# Binder mutations at the surface of a TfoX N-terminal domain

The target was a TfoX N-terminal domain-containing protein.

Target sequence: MAPAVYNPGHKAVLDDLLLALPGVEPGKMFGYPAYYVKGKLFACVYENGVGIKVPAAMAAKRAGQPGITWFVPLGRRQMKEWIRIDRDTSEEYRNDKEIFSAAIAYVSTLAK

Starting minibinder sequence: SLEYTPDAERDYKMILKVLKAIKEGKEFDDEESEQYEQVSLFAFQAIVYAKFFLEKGITVEVD

Backbone model:
Amino acid sequence: MAPAVYNPGHKAVLDDLLLALPGVEPGKMFGYPAYYVKGKLFACVYENGVGIKVPAAMAAKRAGQPGITWFVPLGRRQMKEWIRIDRDTSEEYRNDKEIFSAAIAYVSTLAK
Amino acid sequence: SLEYTPDAERDYKMILKVLKAIKEGKEFDDEESEQYEQVSLFAFQAIVYAKFFLEKGITVEVD
């Protein structure tokens, strides 16, 4: 059965970008590279894109912007706090720092 | 191909906990809601993991 498929270049950029930030820890969830703050998942590398958890209002505002769609892993289900960000090159994710910072801030406020 | 690892076992335990919470029919607490979200996020691979453990007959204890 197929293993998790993800872009290693995207992982390399996200490792460099996110693991330098205070409290961010790497991991894997179902074989996908995953990033945690305070033990809570806020981002993952998924296929040729990146999934990120943001407040529902921000997700709704960002969905439909260039390269940003709802994260729908089965093609039919929408999660209200998860968006997918696709970029033509891995280095372009460095331009998404504001979104990643917002995700970290949001997820850090969630009760454990 | 998928193989047994501690990460795979952890992920399978999460699937089992979510299924148990669904079967019980009660309102999810914060931890259960978070686990449900993660299983839903990776639902296709969660199915692959469940198939692997069931086909191999690997029993995982859930607290």

All structures and binding outcomes described here were predicted by computation, and none was measured.

1. Q45M, in the binder's second helix, weakened predicted binding relative to the starting design, which remained the reference. Gln45 had rested against the target's Ala4 and Tyr32. Methionine kept Tyr32 but left Ala4 for Met29, Phe30 and Leu74, and the whole binder shifted. Its Glu34 and Glu37 lost their salt bridges to the target's Lys40 and Lys53, so the new nonpolar contacts may have come at too high a price elsewhere.

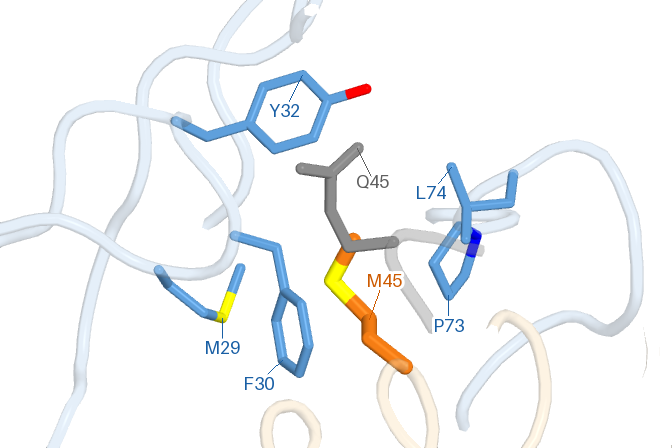
Q45M near target Met29, Phe30, Tyr32 and Leu74, with the old binder laid onto the new pose, the old side chain gray, the new one orange and target residues blue. Here and below, any dashes link polar atoms that lie close in one sampled model; the discussion ignores those that don't recur across predictions.

2. With Q38N, also in the second helix, computed binding went up sharply. Gln38 had lain against the target's Leu41, whereas asparagine, shorter by a methylene group, met the target's Met29. The binder's Asp11 gained contact with Met29 as well. The shorter amide probably let both helices fit more closely around that methionine. This variant became the reference.

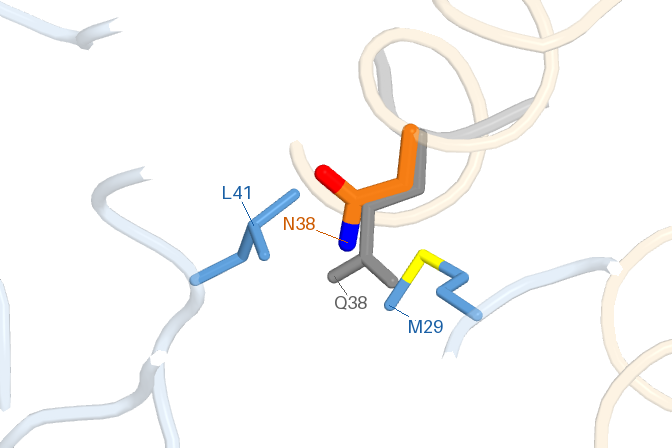
Q38N beside target Met29 and Leu41.

3. Q45M, now made alongside Asn38, ranked far worse and was discarded. Methionine again moved toward the target's Met29, Phe30 and Leu74, and the pose shifted again. The binder's Asp7 picked up a hydrogen bond to the backbone of target Lys28, but its Asp11 and Met14 both lost Met29. The shift apparently undid the fit that Asn38 had brought.

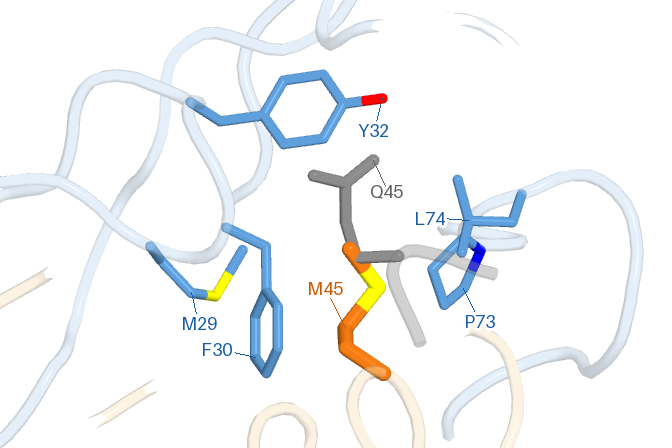
Q45M among target Met29, Phe30, Tyr32 and Leu74, with the old binder laid onto the new pose.

4. The pair A43L and Q45M had a strongly negative predicted effect, and neither was kept. Ala43 had touched the target's Leu74, but the larger leucine found no steady partner. Met45 made the same contacts as in variant 3, again in a displaced pose. Because Q45M alone had already fared so poorly, little could be inferred about Leu43 beyond its failure to compensate.

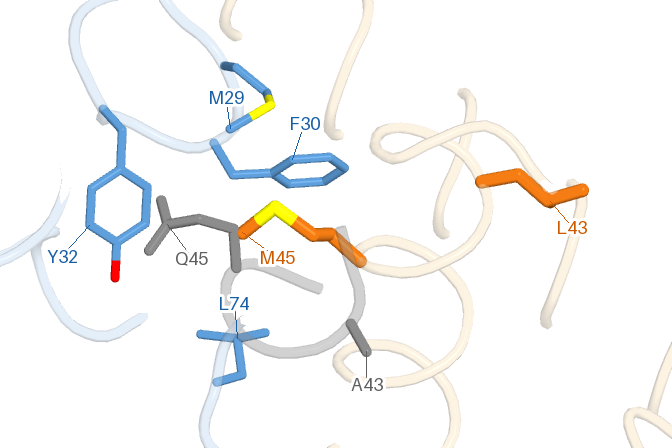
A43L and Q45M near target Met29, Phe30, Tyr32 and Leu74, with the old binder laid onto the new pose.

5. Together, E34M, N38I and L41H were expected to reduce affinity greatly, and the reference stood. The variant could not be placed reliably on the target. It had given up the charge that paired with target Lys40 and the asparagine beside Met29, and had put a polar ring where leucine had met the target's Phe71, Met79 and Trp82. Any of these changes could have contributed.

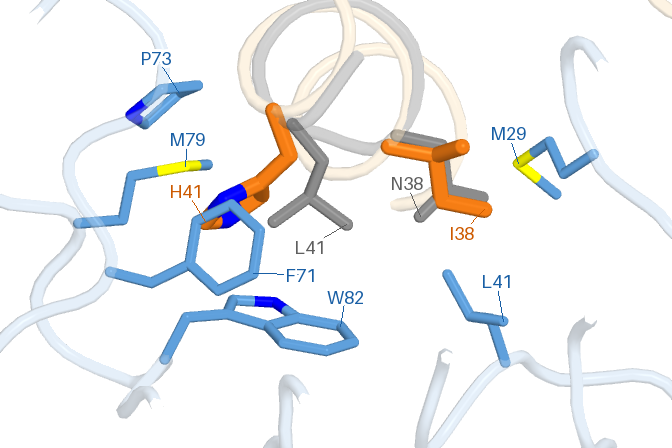
L41H and N38I near target Met29, Leu41, Phe71, Met79 and Trp82, with the variant laid onto the earlier design's pose.

6. A8M, F44E and Q45M in combination strengthened predicted binding, and all three were carried forward. Position 8, in the first helix, had no steady target contact before or after. Phe44 had only grazed the target's Ala2 and Leu74, while Glu44 lay against Leu74, though near the like charge of target Glu47. This time Met45 stayed with the target's Ala4 and Tyr32 and added Pro3. The binder's Leu2 also reached Pro3 and formed a backbone hydrogen bond with target Met1. Removing the neighbouring phenylalanine may have let Met45 settle without displacing the binder, but no variant isolated that effect.

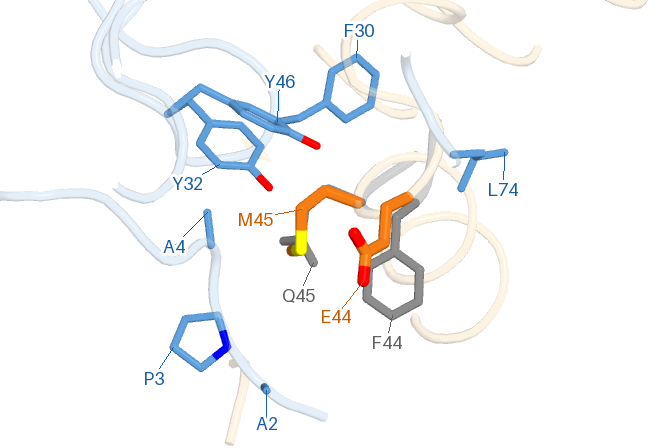
F44E and Q45M near target Ala2, Pro3, Ala4, Tyr32, Tyr46 and Leu74.

7. Computed binding went down with I15V and M45R, which were set aside. Valine preserved the contact between position 15 and the target's Phe30. Arg45 hydrogen-bonded to the target backbone at Ala2 and Phe30 but lost Pro3, and the binder's Leu2, Asp11 and Val39 parted from Pro3, Met29 and Phe30, respectively. The new hydrogen bonds may not have repaid the lost packing and the cost of drawing a charge out of water, although the valine could also have mattered.

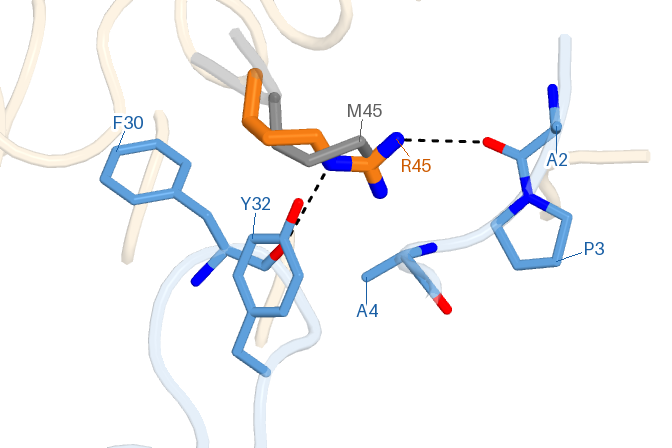
M45R among target Ala2, Pro3, Ala4, Phe30 and Tyr32.

8. A46R ranked far worse than the reference and was dropped. The methyl group of Ala46 had sat against the target's Phe30, whereas arginine made no lasting target contact. The binder also lost its backbone hydrogen bond to Met1 and the contact between its Glu37 and target Trp82. There was probably too little room beside the Phe30 ring for a long side chain.

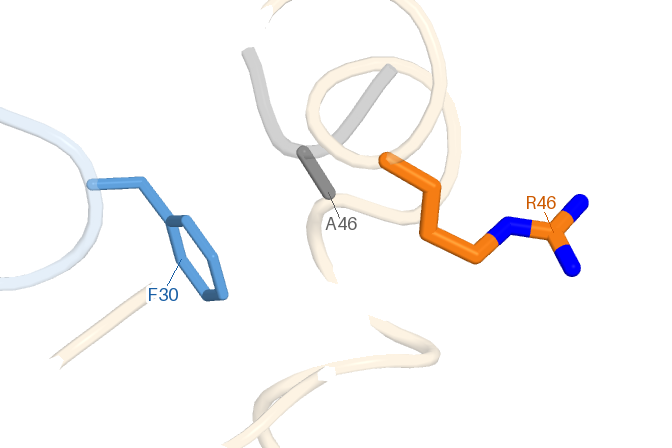
A46R beside target Phe30.

9. The predicted effect of L2M, in the binder's N-terminal loop, was negative, so leucine stayed. Leu2 had touched the target's Met1 and Pro3 while hydrogen-bonding to Met1 through the backbone. Methionine retained only the nonpolar contact with Met1. Branched leucine may have held the two chain ends together better than the more flexible methionine could.

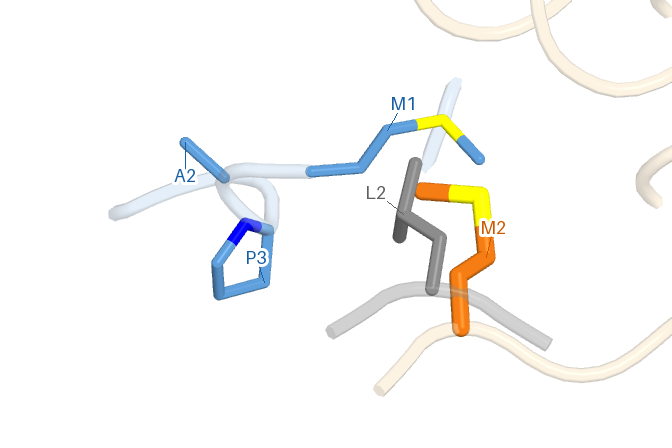
L2M near target Met1, Ala2 and Pro3.

10. I15Q with K51A was expected to enhance affinity, and this variant became the reference. Ile15 had leaned on the target's Phe30, which glutamine only brushed, but the binder's Met14 now reached that ring. Ala51 settled against target Met1, which lysine had scarcely reached, and the binder's Glu44 gained a hydrogen bond to target Tyr46. A small uncharged residue plausibly suited Met1 better than lysine, though the benefit could not be assigned to either mutation.

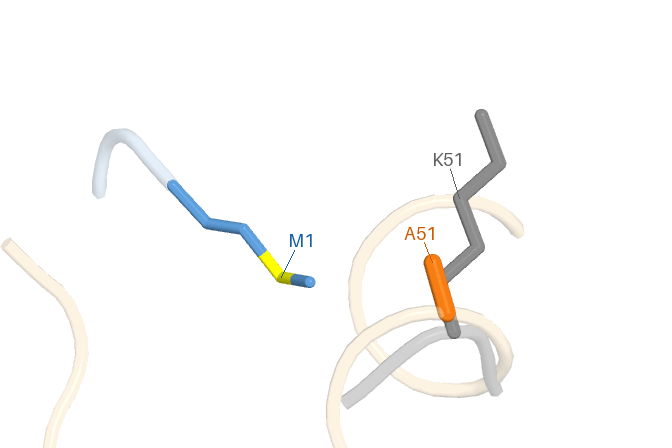
K51A beside target Met1.

11. Predicted binding was much weaker with F42K and V48F, and neither was retained. No dependable pose emerged. Phe42 had occupied a largely nonpolar site formed by the target's Met29, Phe30, Tyr32, Leu41, Cys44 and Tyr46, while Val48 had touched Met1. Replacing that central ring with a charge was the likelier cause, but the added bulk at position 48 was not tested separately.

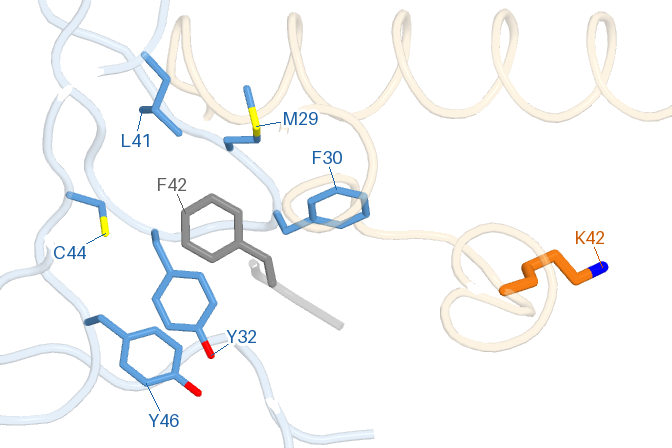
F42K among target Met29, Phe30, Tyr32, Leu41, Cys44 and Tyr46, with the variant laid onto the earlier design's pose.

12. For E44Y with E55I, computed binding fell steeply, leaving the reference unchanged. Glu44 had hydrogen-bonded to the target's Tyr46 and touched Leu74, and Glu55 had lain along Met1. The variant's position on the target was too uncertain to define new contacts. An aromatic ring at 44 may have clashed with the placement of Met45, as suspected for Phe44, though Ile55 could have been responsible instead.

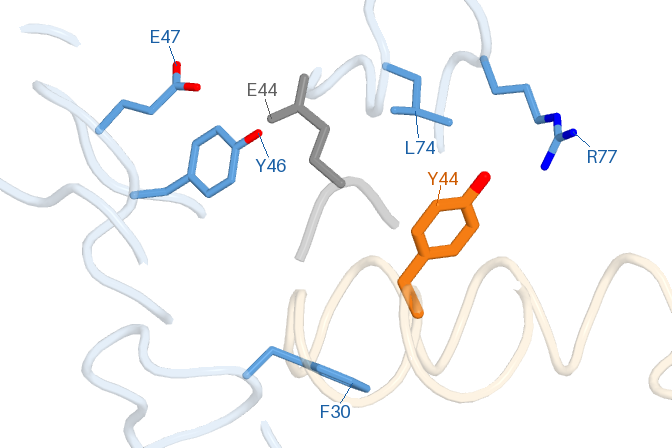
E44Y near target Tyr46, Glu47, Leu74 and Arg77, with the variant laid onto the earlier design's pose.

13. L2E, L41T and F52Y together ranked far worse and were not adopted. The modelled complex was unreliable. All three mutations added polarity at nonpolar contacts: Leu2 had met the target's Met1 and Pro3, the binder's Leu41 had met Phe71 and Trp82, and Phe52 had met Met1. Threonine may also have been too short to reach the aromatic rings, but the individual effects remained unknown.

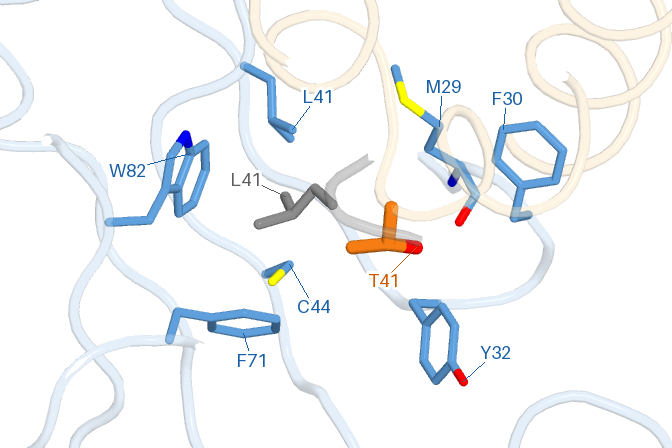
L41T near target Phe71, Trp82 and neighbouring residues, with the variant laid onto the earlier design's pose.

14. The combination of M14A, S40T and V48L was expected to reduce affinity and was not kept. Alanine lost the hold of Met14 on the target's Met29 and Phe30. Thr40 kept serine's contact with target Met79 and added Arg77, while Leu48 only skimmed Met1 and Ala2, where valine had rested against Met1. Poorer packing at positions 14 and 48 seemed a more likely explanation than the change at 40.

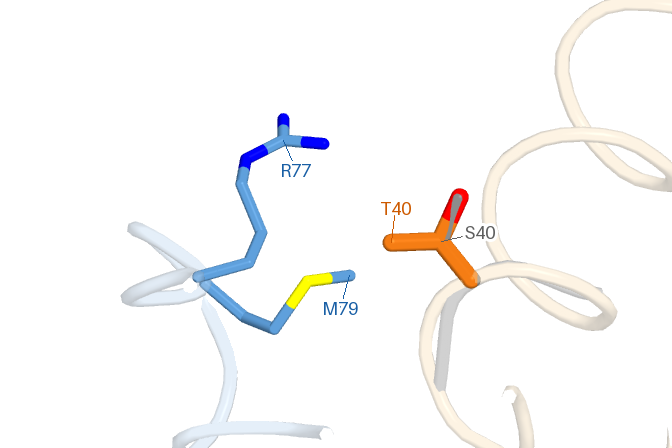
S40T beside target Arg77 and Met79.

15. A46W made predicted binding much weaker, so alanine remained. Tryptophan still touched the target's Phe30, but the binder's Met14 lost that ring, Ser40 lost target Met79, and the backbone hydrogen bond to Met1 disappeared. Since a charged and an aromatic replacement had both fared poorly here, size was probably the constraint.

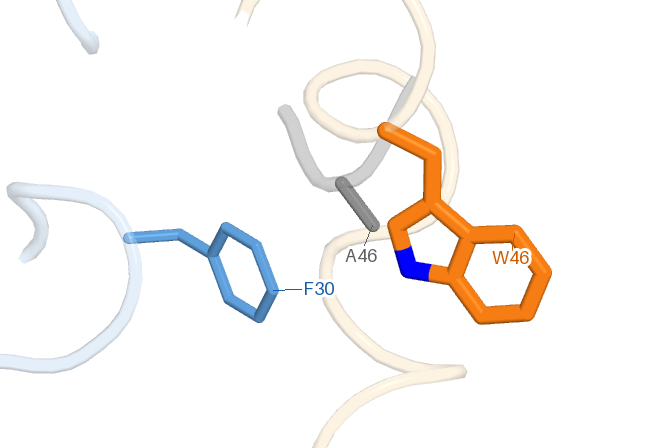
A46W beside target Phe30.

16. E34L with S40W left computed binding essentially unchanged, and the reference was retained. Leu34 traded the salt bridge with target Lys40 for a nonpolar contact with the same residue. Trp40 extended beyond target Met79 to Pro73 and Leu74. Either both positions were tolerant or a gain at one offset a loss at the other, but the larger contact surface brought no net advantage.

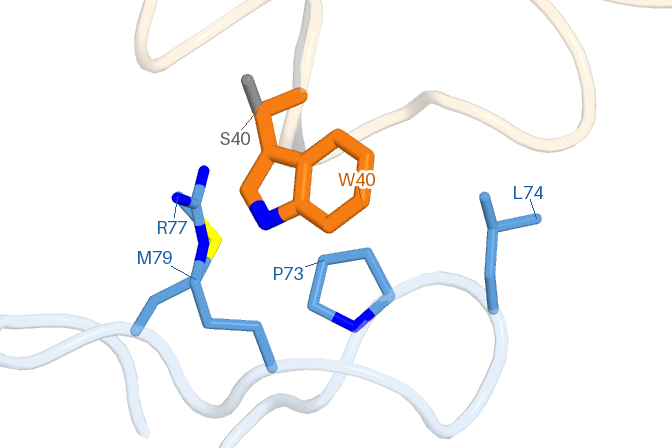
S40W near target Pro73, Leu74, Arg77 and Met79.

17. The predicted effect of D11W, in the first helix, was strongly negative, and aspartate was kept. Asp11 had lain against the target's Met29 and Phe30 and hydrogen-bonded to the Phe30 backbone. With tryptophan, no convincing binding mode was found. The bulky indole could not replace the carboxylate as a hydrogen-bond acceptor and probably crowded the target backbone.

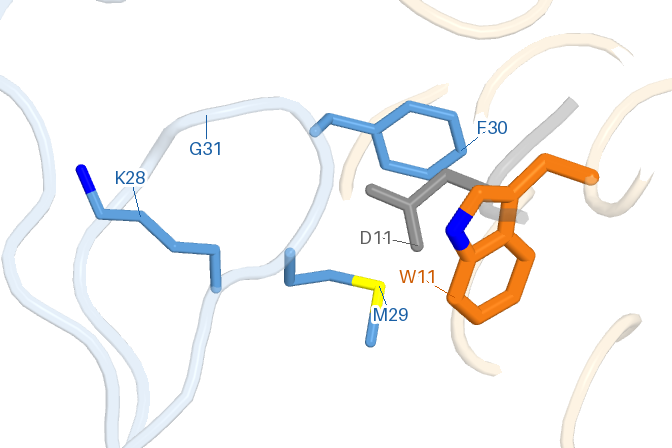
D11W near target Lys28, Met29, Phe30 and Gly31.

18. A43I and F52V sent computed binding sharply down and were both discarded. Ala43 had touched the target's Leu74 and Phe52 its Met1, but the variant had no trustworthy pose from which to read new contacts. Isoleucine may have crowded Leu74, and valine may have fallen short of Met1. Both are also β-branched and less suited to a helix than the residues they replaced.

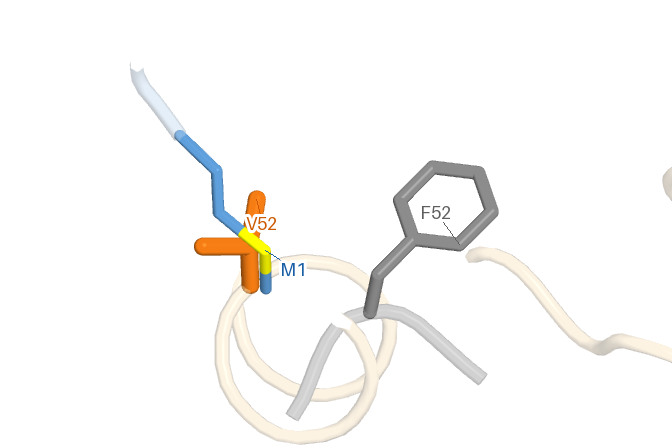
F52V beside target Met1, with the variant laid onto the earlier design's pose.

19. V39R ranked far worse and did not replace the reference. Val39 had supplied a compact nonpolar contact with the target's Phe30, and with arginine the binder's placement became uncertain. A long, charged side chain was probably hard to accommodate in the close packing around that ring.

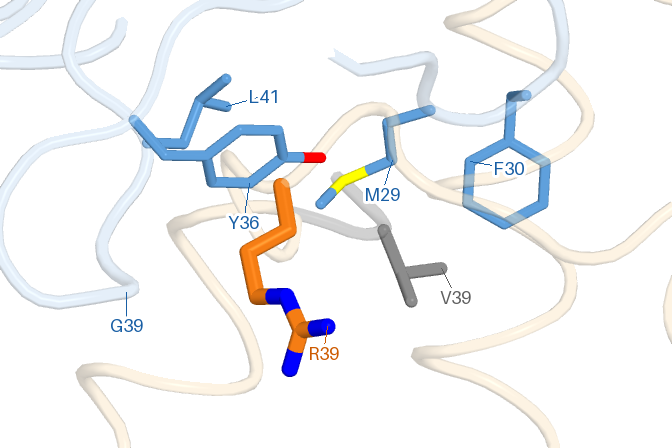
V39R near target Met29, Phe30, Tyr36 and Leu41, with the variant laid onto the earlier design's pose.

The best design overall was variant 10, carrying A8M, I15Q, Q38N, F44E, Q45M and K51A. It had a confidently modelled interface and far stronger predicted binding than the starting design.

Final sequence: SLEYTPDMERDYKMQLKVLKAIKEGKEFDDEESEQYENVSLFAEMAIVYAAFFLEKGITVEVD

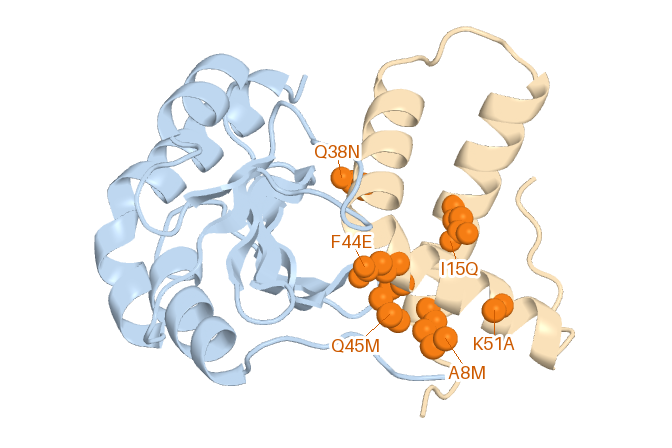
The final complex, with the target pale blue, the binder pale orange and the side chains that differ from the start shown as orange spheres.

The predictions favored a close fit around the target's Met29 and Phe30. On the binder, single mutations supported a short amide at 38, aspartate at 11 to bond with the target backbone, a compact nonpolar residue at 39 and alanine at 46. Contacts and combined mutations pointed, less directly, to an aromatic ring at 42 in the central site, methionine at 14, and leucine at 41 against the target's Phe71 and Trp82.

Toward the target's N-terminus, the preferred binder had Leu2 and nonpolar side chains at 48, 51 and 52 around Met1. Met45 was favored only in the company of Glu44 and Met8. Binder positions 34 and 40 appeared more accommodating, at least when changed together.

The predictions argued against bulk at binder positions 11, 39 and 46 and, more tentatively, against enlarging Ala43 or making positions 41 and 42 polar. They also disfavored local gains in contact that displaced the binder from its fit around the target's Met29.